# Substitutions in a minibinder against a Bacillaceae head-tail connector protein

The binder covers the C-terminal end of a head-tail connector protein from Bacillaceae. This surface is a helix bearing alanine, isoleucine and leucine among lysines and a glutamine, followed by a short tail ending in tryptophan.

Target sequence, possibly one domain of the protein: MKDDLLTLCKRQLRFEIDESDQDEDLNFLIESTKEELIKSGVEDDESKMYKRLVVLMVQKAYEGEETPKNLDKSIQALILKLKSW

Starting minibinder, 75 residues: QLPDFDNEEDARKALYSAFEYYEKEKGIPGPREAVEKLSLDKLTQFVQKFYEFSDEDGRVSLEVYKTYREVIKNL

Predicted structure:
Amino acid sequence: MKDDLLTLCKRQLRFEIDESDQDEDLNFLIESTKEELIKSGVEDDESKMYKRLVVLMVQKAYEGEETPKNLDKSIQALILKLKSW
Amino acid sequence: QLPDFDNEEDARKALYSAFEYYEKEKGIPGPREAVEKLSLDKLTQFVQKFYEFSDEDGRVSLEVYKTYREVIKNL
């Protein structure tokens, strides 16, 4: 079950794992998300919680305005938990 | 456009104001004892993050408030 961020993002967005059409876009979003998180004081500690946060932020970026409001509160709570204060 | 403060008293008042809705309407008190121990830098960061995550009415979700509360208490 344990997979890299690209696989986790594809699963979250319901893409077939062997479909590669979105891989370049998703990898860009993953890397830009990691950079944004570093600026917010959240570093990649390889935890499942960090991976979950990245996946949700990529989903938000990919889906845009169609993103459910419940996604924002999950993202915000995870940032608060993971941020270096 | 994030709030900034040059003294702890103003920053603490901003945090106490942020807690008021949840204390009065949800019965979930802010962590005032822990807040009193925070430096100006920490107080400012917490106010800024609350403002960043707030909706148009100046409120965060209940889940986010509870998380925010626990994070402050555990510093």

The binder meets this surface with its third and fourth helices and nearby loops. All structures and outcomes here are computed predictions, and none has been checked by experiment. Each mutant is made from the best design so far and compared with it.

## Mutant 1: F46→E, Y68→K, L75→M

With F46→E, Y68→K and L75→M, the design is expected to be a much weaker binder. Originally, binder F46 and L75 touch target W85, while binder Y68 rests against target L80. The mutant cannot be placed reliably. Charges beside these hydrophobic side chains may be responsible, though the three effects cannot be separated.

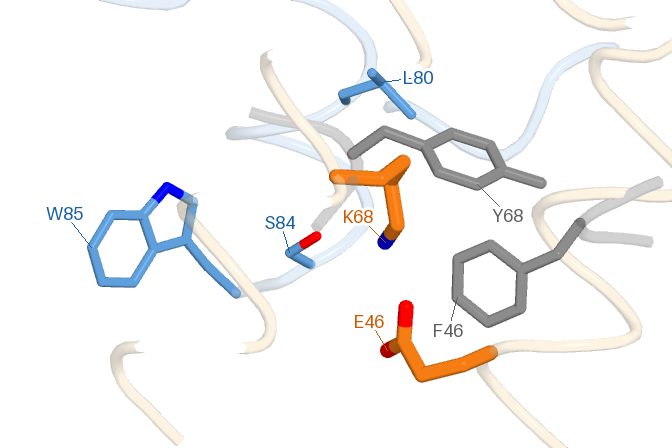
Binder Y68→K and F46→E near target L80, S84 and W85, with old side chains gray, new ones orange and target residues blue. The close-ups each come from a single predicted structure, whose polar contacts are dashed; only those that persist from model to model count as bonds in the text.

## Mutant 2: Q45→Y, F53→K, E63→D

The combination Q45→Y, F53→K and E63→D underperforms badly in silico. In the starting design, binder Q45 hydrogen-bonds to target K83, binder F53 covers target Q76, I79 and L80, and binder E63 only grazes the helix. No dependable complex emerges, perhaps because a polar link and a hydrophobic contact are disturbed together.

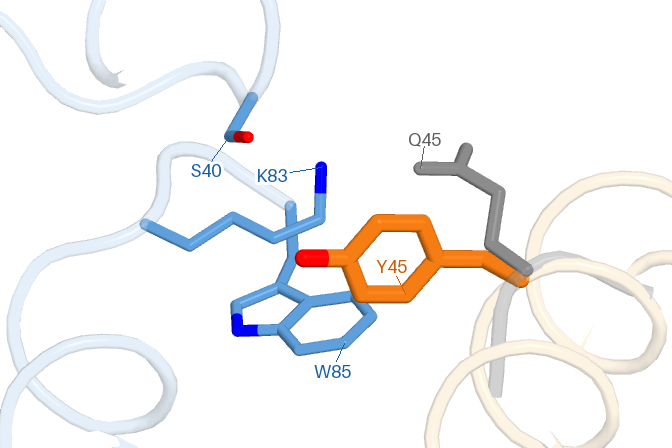
Binder Q45→Y, overlaid on the earlier pose, beside target S40, K83 and W85.

## Mutant 3: F46→V, F53→I, V64→I

The mutant carrying F46→V, F53→I and V64→I is predicted to bind far more weakly. It removes the rings lying against target W85 and the target helix, and enlarges the valine beside target K73 and Q76. Its placement is uncertain. All the new residues are hydrophobic, which suggests that shape matters too.

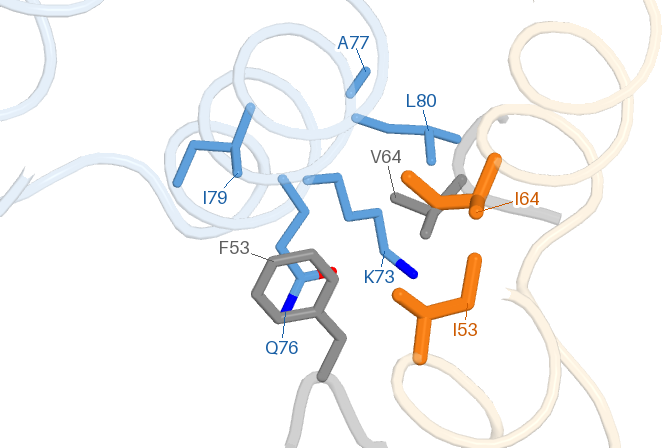
Binder V64→I and F53→I with target K73, Q76, A77, I79 and L80.

## Mutant 4: F46→I, E63→W, V71→L

Together, F46→I, E63→W and V71→L greatly weaken predicted binding. Before substitution, binder F46 and V71 share target W85, with V71 also reaching target L80, while binder E63 sits at the rim. Reshaped core contacts or a bulky rim could spoil the fit, but there is no trustworthy structure to decide.

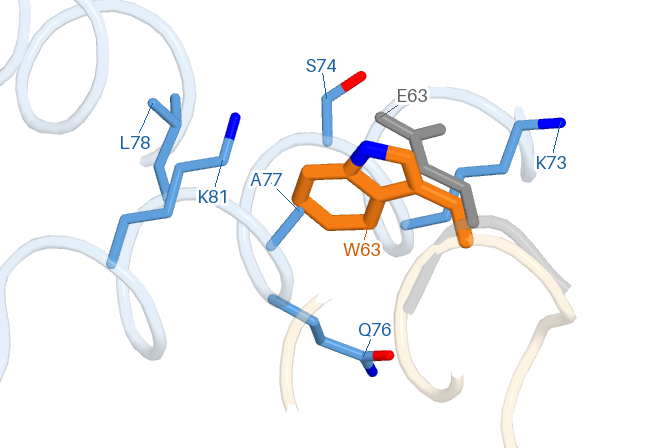
Binder E63→W, overlaid on the earlier pose, near target K73, S74, A77 and K81.

## Mutant 5: Y68→R

Y68→R alone is expected to give a far weaker binder. The tyrosine, on the fourth helix, lies against target L80, and with arginine no clear binding arrangement is found. A flexible, charged side chain is probably a poor replacement for a ring against leucine.

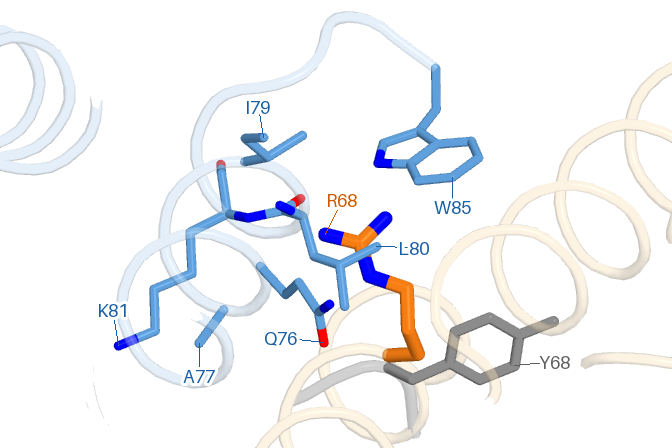
Binder Y68→R, superimposed on the earlier pose, near target L80, K81 and W85.

## Mutant 6: F53→N

The F53→N mutant underperforms by a wide margin in silico. From the third helix, phenylalanine spans target Q76, I79 and L80. Asparagine is smaller and polar, and the loss of nonpolar coverage may be why the mutant has no convincing docked position.

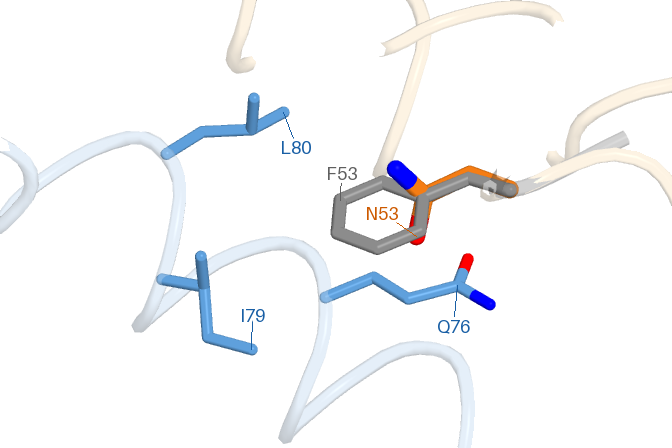
Binder F53→N, set onto the earlier pose, with target Q76, I79 and L80.

## Mutant 7: F53→M

With F53→M, the design is predicted to bind more weakly. Methionine still touches target Q76 and L80 and adds a backbone hydrogen bond with Q76, but it misses target I79. The bond from binder Q45 to target K83 also disappears. A flexible hydrophobic chain seems to replace the ring only in part.

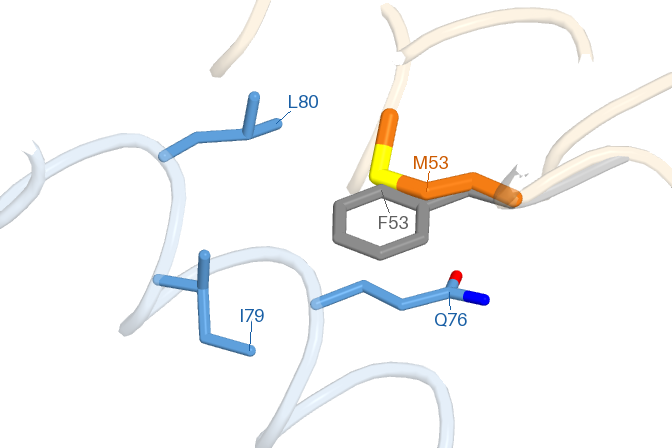
Binder F53→M against target Q76, I79 and L80.

## Mutant 8: S61→D

The S61→D mutant outperforms the starting design in silico. Serine and aspartate both touch target K73 from this binder loop, so the contacts do not explain the gain. A negative charge near lysine may help, although no salt bridge appears. This becomes the best design so far, and D61 is carried forward.

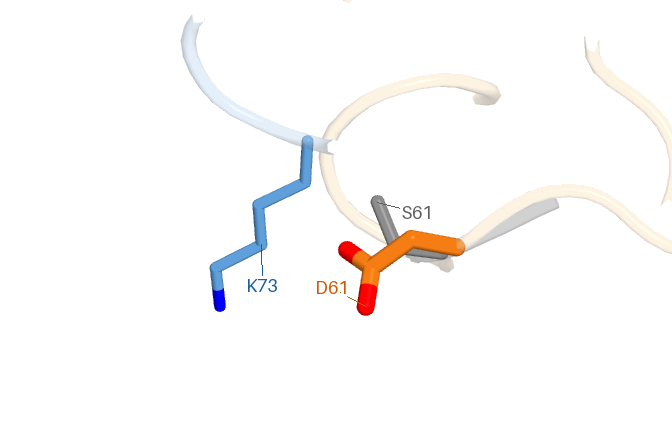
Binder S61→D beside target K73.

## Mutant 9: V64→R

Adding V64→R is expected to make a much weaker binder. Valine, on the fourth helix, sits against target K73 and Q76, whereas the mutant cannot be positioned with confidence. Arginine may be too long for the space, and it brings positive charge toward a lysine.

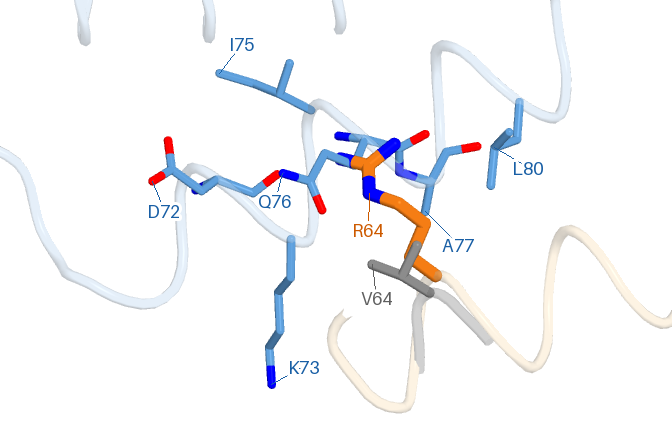
Binder V64→R, overlaid on the earlier pose, near target D72, K73, Q76 and L80.

## Mutant 10: K42→L, K49→E, F53→M

Combining K42→L, K49→E and F53→M sharply weakens predicted binding. Beforehand, binder K42 hydrogen-bonds to the backbone of target W85, and binder K49 lies along target K83 and W85. The mutant adopts a different pose: L42 meets target N70, E49 forms a salt bridge with target R52, and M53 touches target K48, M49 and R52. These contacts apparently fail to make up for those abandoned.

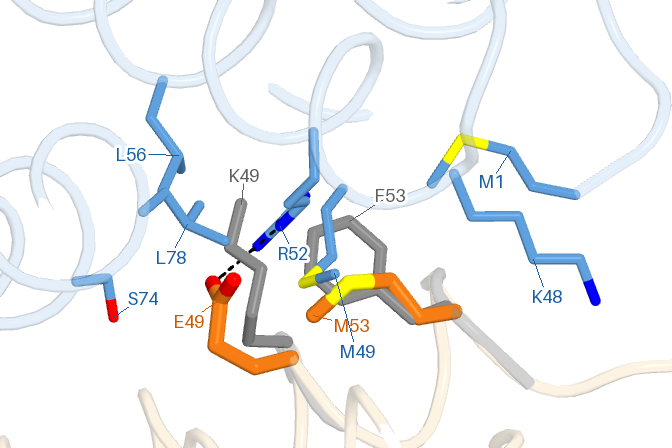
Binder F53→M and K49→E, with the old binder overlaid on the new pose, near target K48, M49 and R52.

## Mutant 11: Q45→F, F46→L, F53→L

The design with Q45→F, F46→L and F53→L underperforms heavily in silico. Phenylalanine cannot reproduce glutamine's side-chain hydrogen bonding near target K83, and the leucines offer less flat surface to target W85 and the target helix. Any of these could explain the absence of a reliable complex.

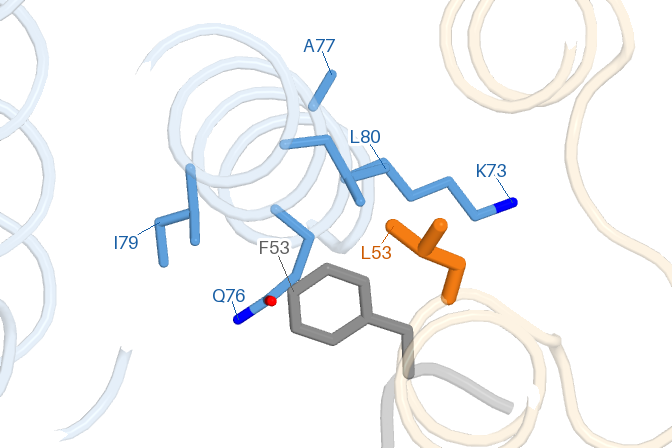
Binder F53→L with target K73, Q76, A77, I79 and L80.

## Mutant 12: F46→V, Y68→F, L75→I

With F46→V, Y68→F and L75→I, the design is predicted to bind more tightly. Binder V46 and I75 keep their predecessors' contact with target W85, and binder F68 stays against target L80. Binder K49 now reaches L80 too, while binder K42 loses its hydrogen bond and contact with W85.

The nonpolar surfaces may fit better, but no single substitution can be credited. F46→V also appears in mutant 3, so its presence alone does not settle the outcome. All three substitutions join D61 in the best design so far.

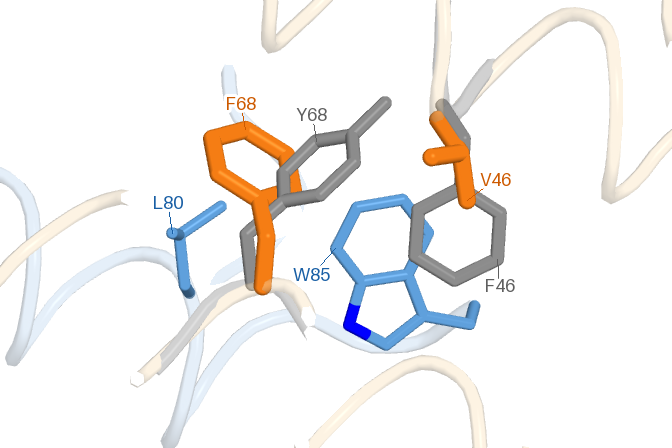
Binder F46→V and Y68→F with target L80 and W85.

## Mutant 13: Q45→R, K49→E, F53→M

The Q45→R, K49→E and F53→M mutant is expected to be a weaker binder. Binder E49 and D61 form salt bridges with target K83 and K73, respectively, and binder R45 and K42 hydrogen-bond to the backbone of target W85. However, the glutamine's bond to K83 is gone, binder M53 misses target I79, and binder T67 leaves target A77. The added polar links seem not to offset these losses.

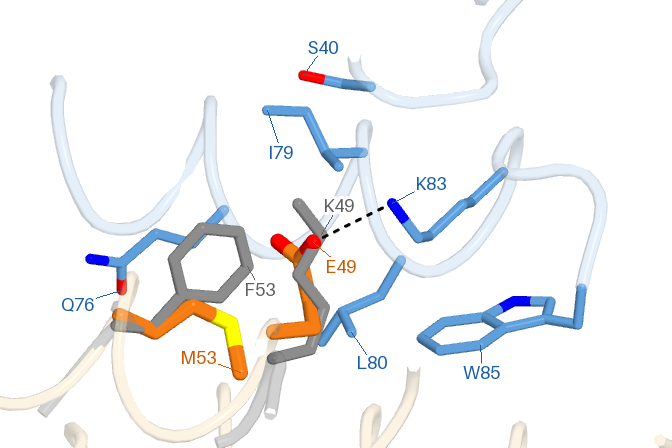
Binder K49→E and F53→M near target Q76, I79, L80, K83 and W85.

## Mutant 14: F53→Y, E63→D, F68→R

Introducing F53→Y, E63→D and F68→R makes predicted binding far weaker. The ring beside target I79 gains a hydroxyl, a peripheral acid shortens, and arginine replaces a ring against target L80. No credible pose results. This echoes mutant 5, though the other substitutions may contribute.

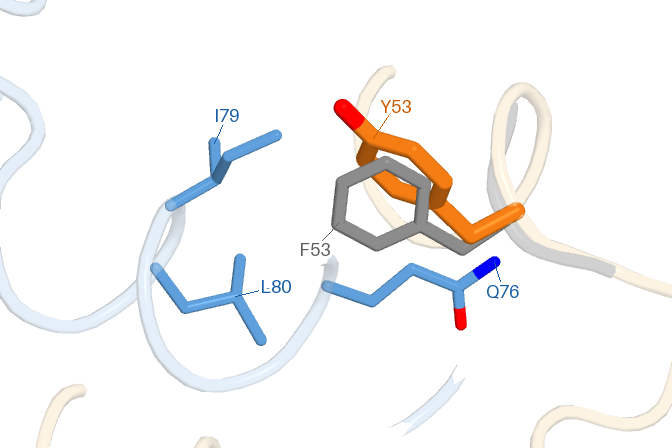
Binder F53→Y, superimposed on the earlier pose, with target Q76, I79 and L80.

## Mutant 15: K49→R, E63→K, V64→L

The mutant with K49→R, E63→K and V64→L strongly underperforms in silico. Binder R49 leaves target L80 and hydrogen-bonds to the backbone of target S84, while binder K63 bonds to target S74. Binder L64 trades target K73 for A77 and L80, and binder D61 gains a salt bridge with K73.

Meanwhile, binder Q45 loses its bond to target K83, binder F53 loses target I79, and binder V71 loses target L80. The larger side chains may push the binder away from its central contacts.

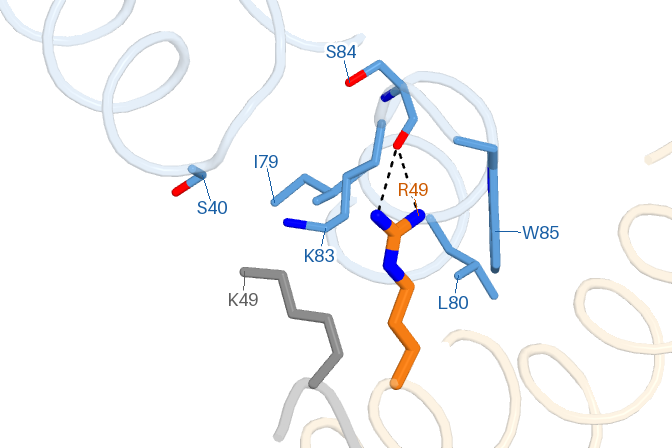
Binder K49→R near target L80, K83, S84 and W85.

## Mutant 16: F53→T, T67→Y, I75→V

After F53→T, T67→Y and I75→V, the design is predicted to bind much more weakly. Binder T67 ordinarily fits against target A77, L80 and K81, where tyrosine may be too bulky. The other substitutions shrink side chains that touch target I79 and W85. Without a dependable pose, the cause stays open.

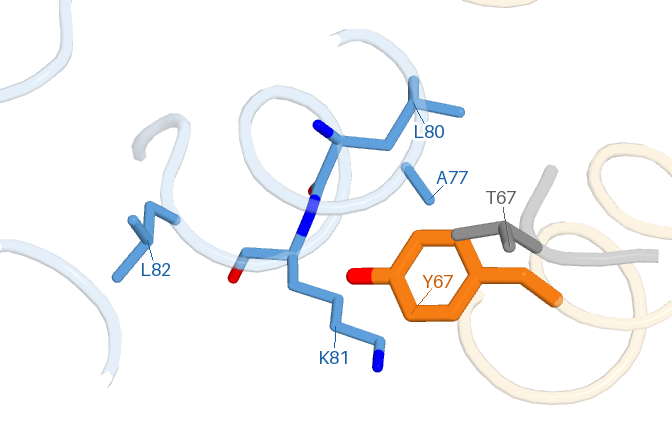
Binder T67→Y with target A77, L80, K81 and L82.

## Mutant 17: Q45→H

Q45→H by itself is expected to yield a far weaker binder. Histidine, on the third helix, still touches target W85 but lacks the hydrogen bond to target K83. Glutamine's flexible amide probably offers a reach and geometry that the ring cannot match.

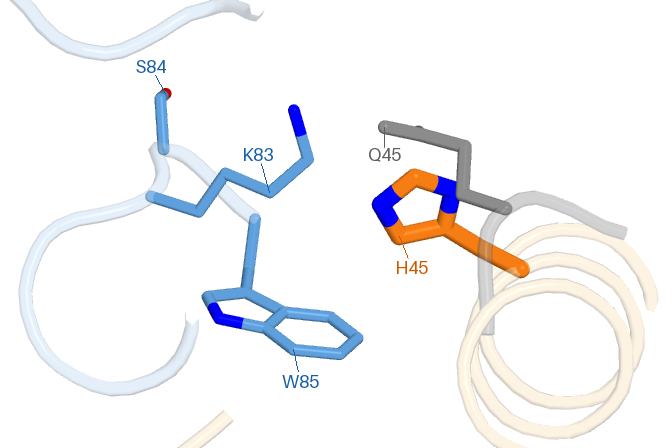
Binder Q45→H beside target K83, S84 and W85.

## Mutant 18: Q45→G, V46→R, K49→G

The Q45→G, V46→R and K49→G mutant underperforms severely in silico. All the replaced residues touch target W85, and the mutant has no well-defined placement. The glycines remove the side chains around target K83 and may loosen the binder's third helix, while arginine puts charge at a nonpolar contact.

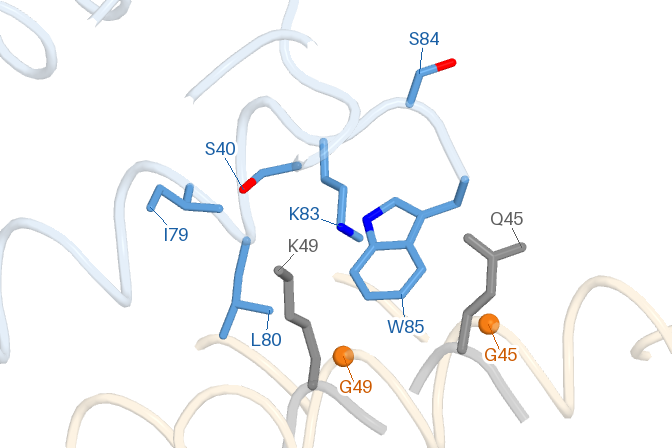
Binder K49→G and Q45→G near target L80, K83, S84 and W85.

## The resulting design

The best design overall is mutant 12, which carries F46→V, S61→D, Y68→F and L75→I. It is predicted to bind more tightly than the starting design, and its interface is modelled with confidence.

Final sequence: QLPDFDNEEDARKALYSAFEYYEKEKGIPGPREAVEKLSLDKLTQVVQKFYEFSDEDGRVDLEVYKTFREVIKNI

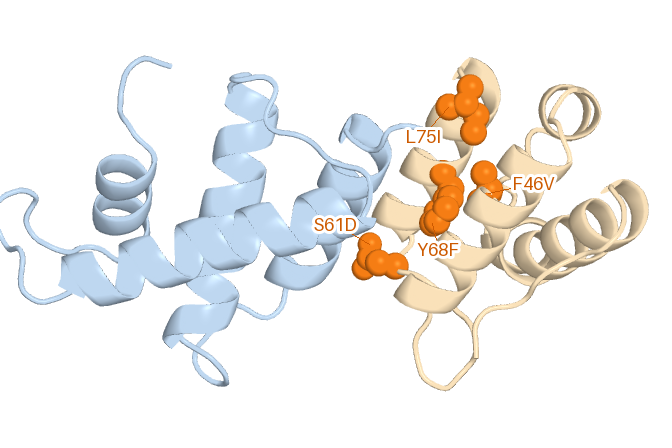
The whole final complex, with the target pale blue, the binder pale orange and side chains that differ from the start as orange spheres.

## What this target wants from a binder

The predictions favor a closely fitted hydrophobic surface around target L80 and W85. At binder position 53 they favor phenylalanine, which spans target Q76, I79 and L80. Every mutant that replaces it underperforms, though among the single substitutions methionine costs less than asparagine. Binder position 68 suits an aromatic ring against L80, while binder V46, V71 and I75 give W85 nonpolar neighbours. The advantage of V46, F68 and I75 is shown only as a set.

Around this core, the predictions favor glutamine at binder position 45, bonded to target K83, and aspartate at binder position 61, near target K73. Binder K49 lies along the target's tail, and the compact binder residues V64 and T67 sit against its helix, although positions 49 and 67 are never varied alone.

The predictions argue against arginine at binder positions 64 and 68, a small polar residue at 53 and histidine at 45. They also disfavor gaining salt bridges or hydrogen bonds at the expense of the hydrophobic contacts and the link from binder Q45 to target K83.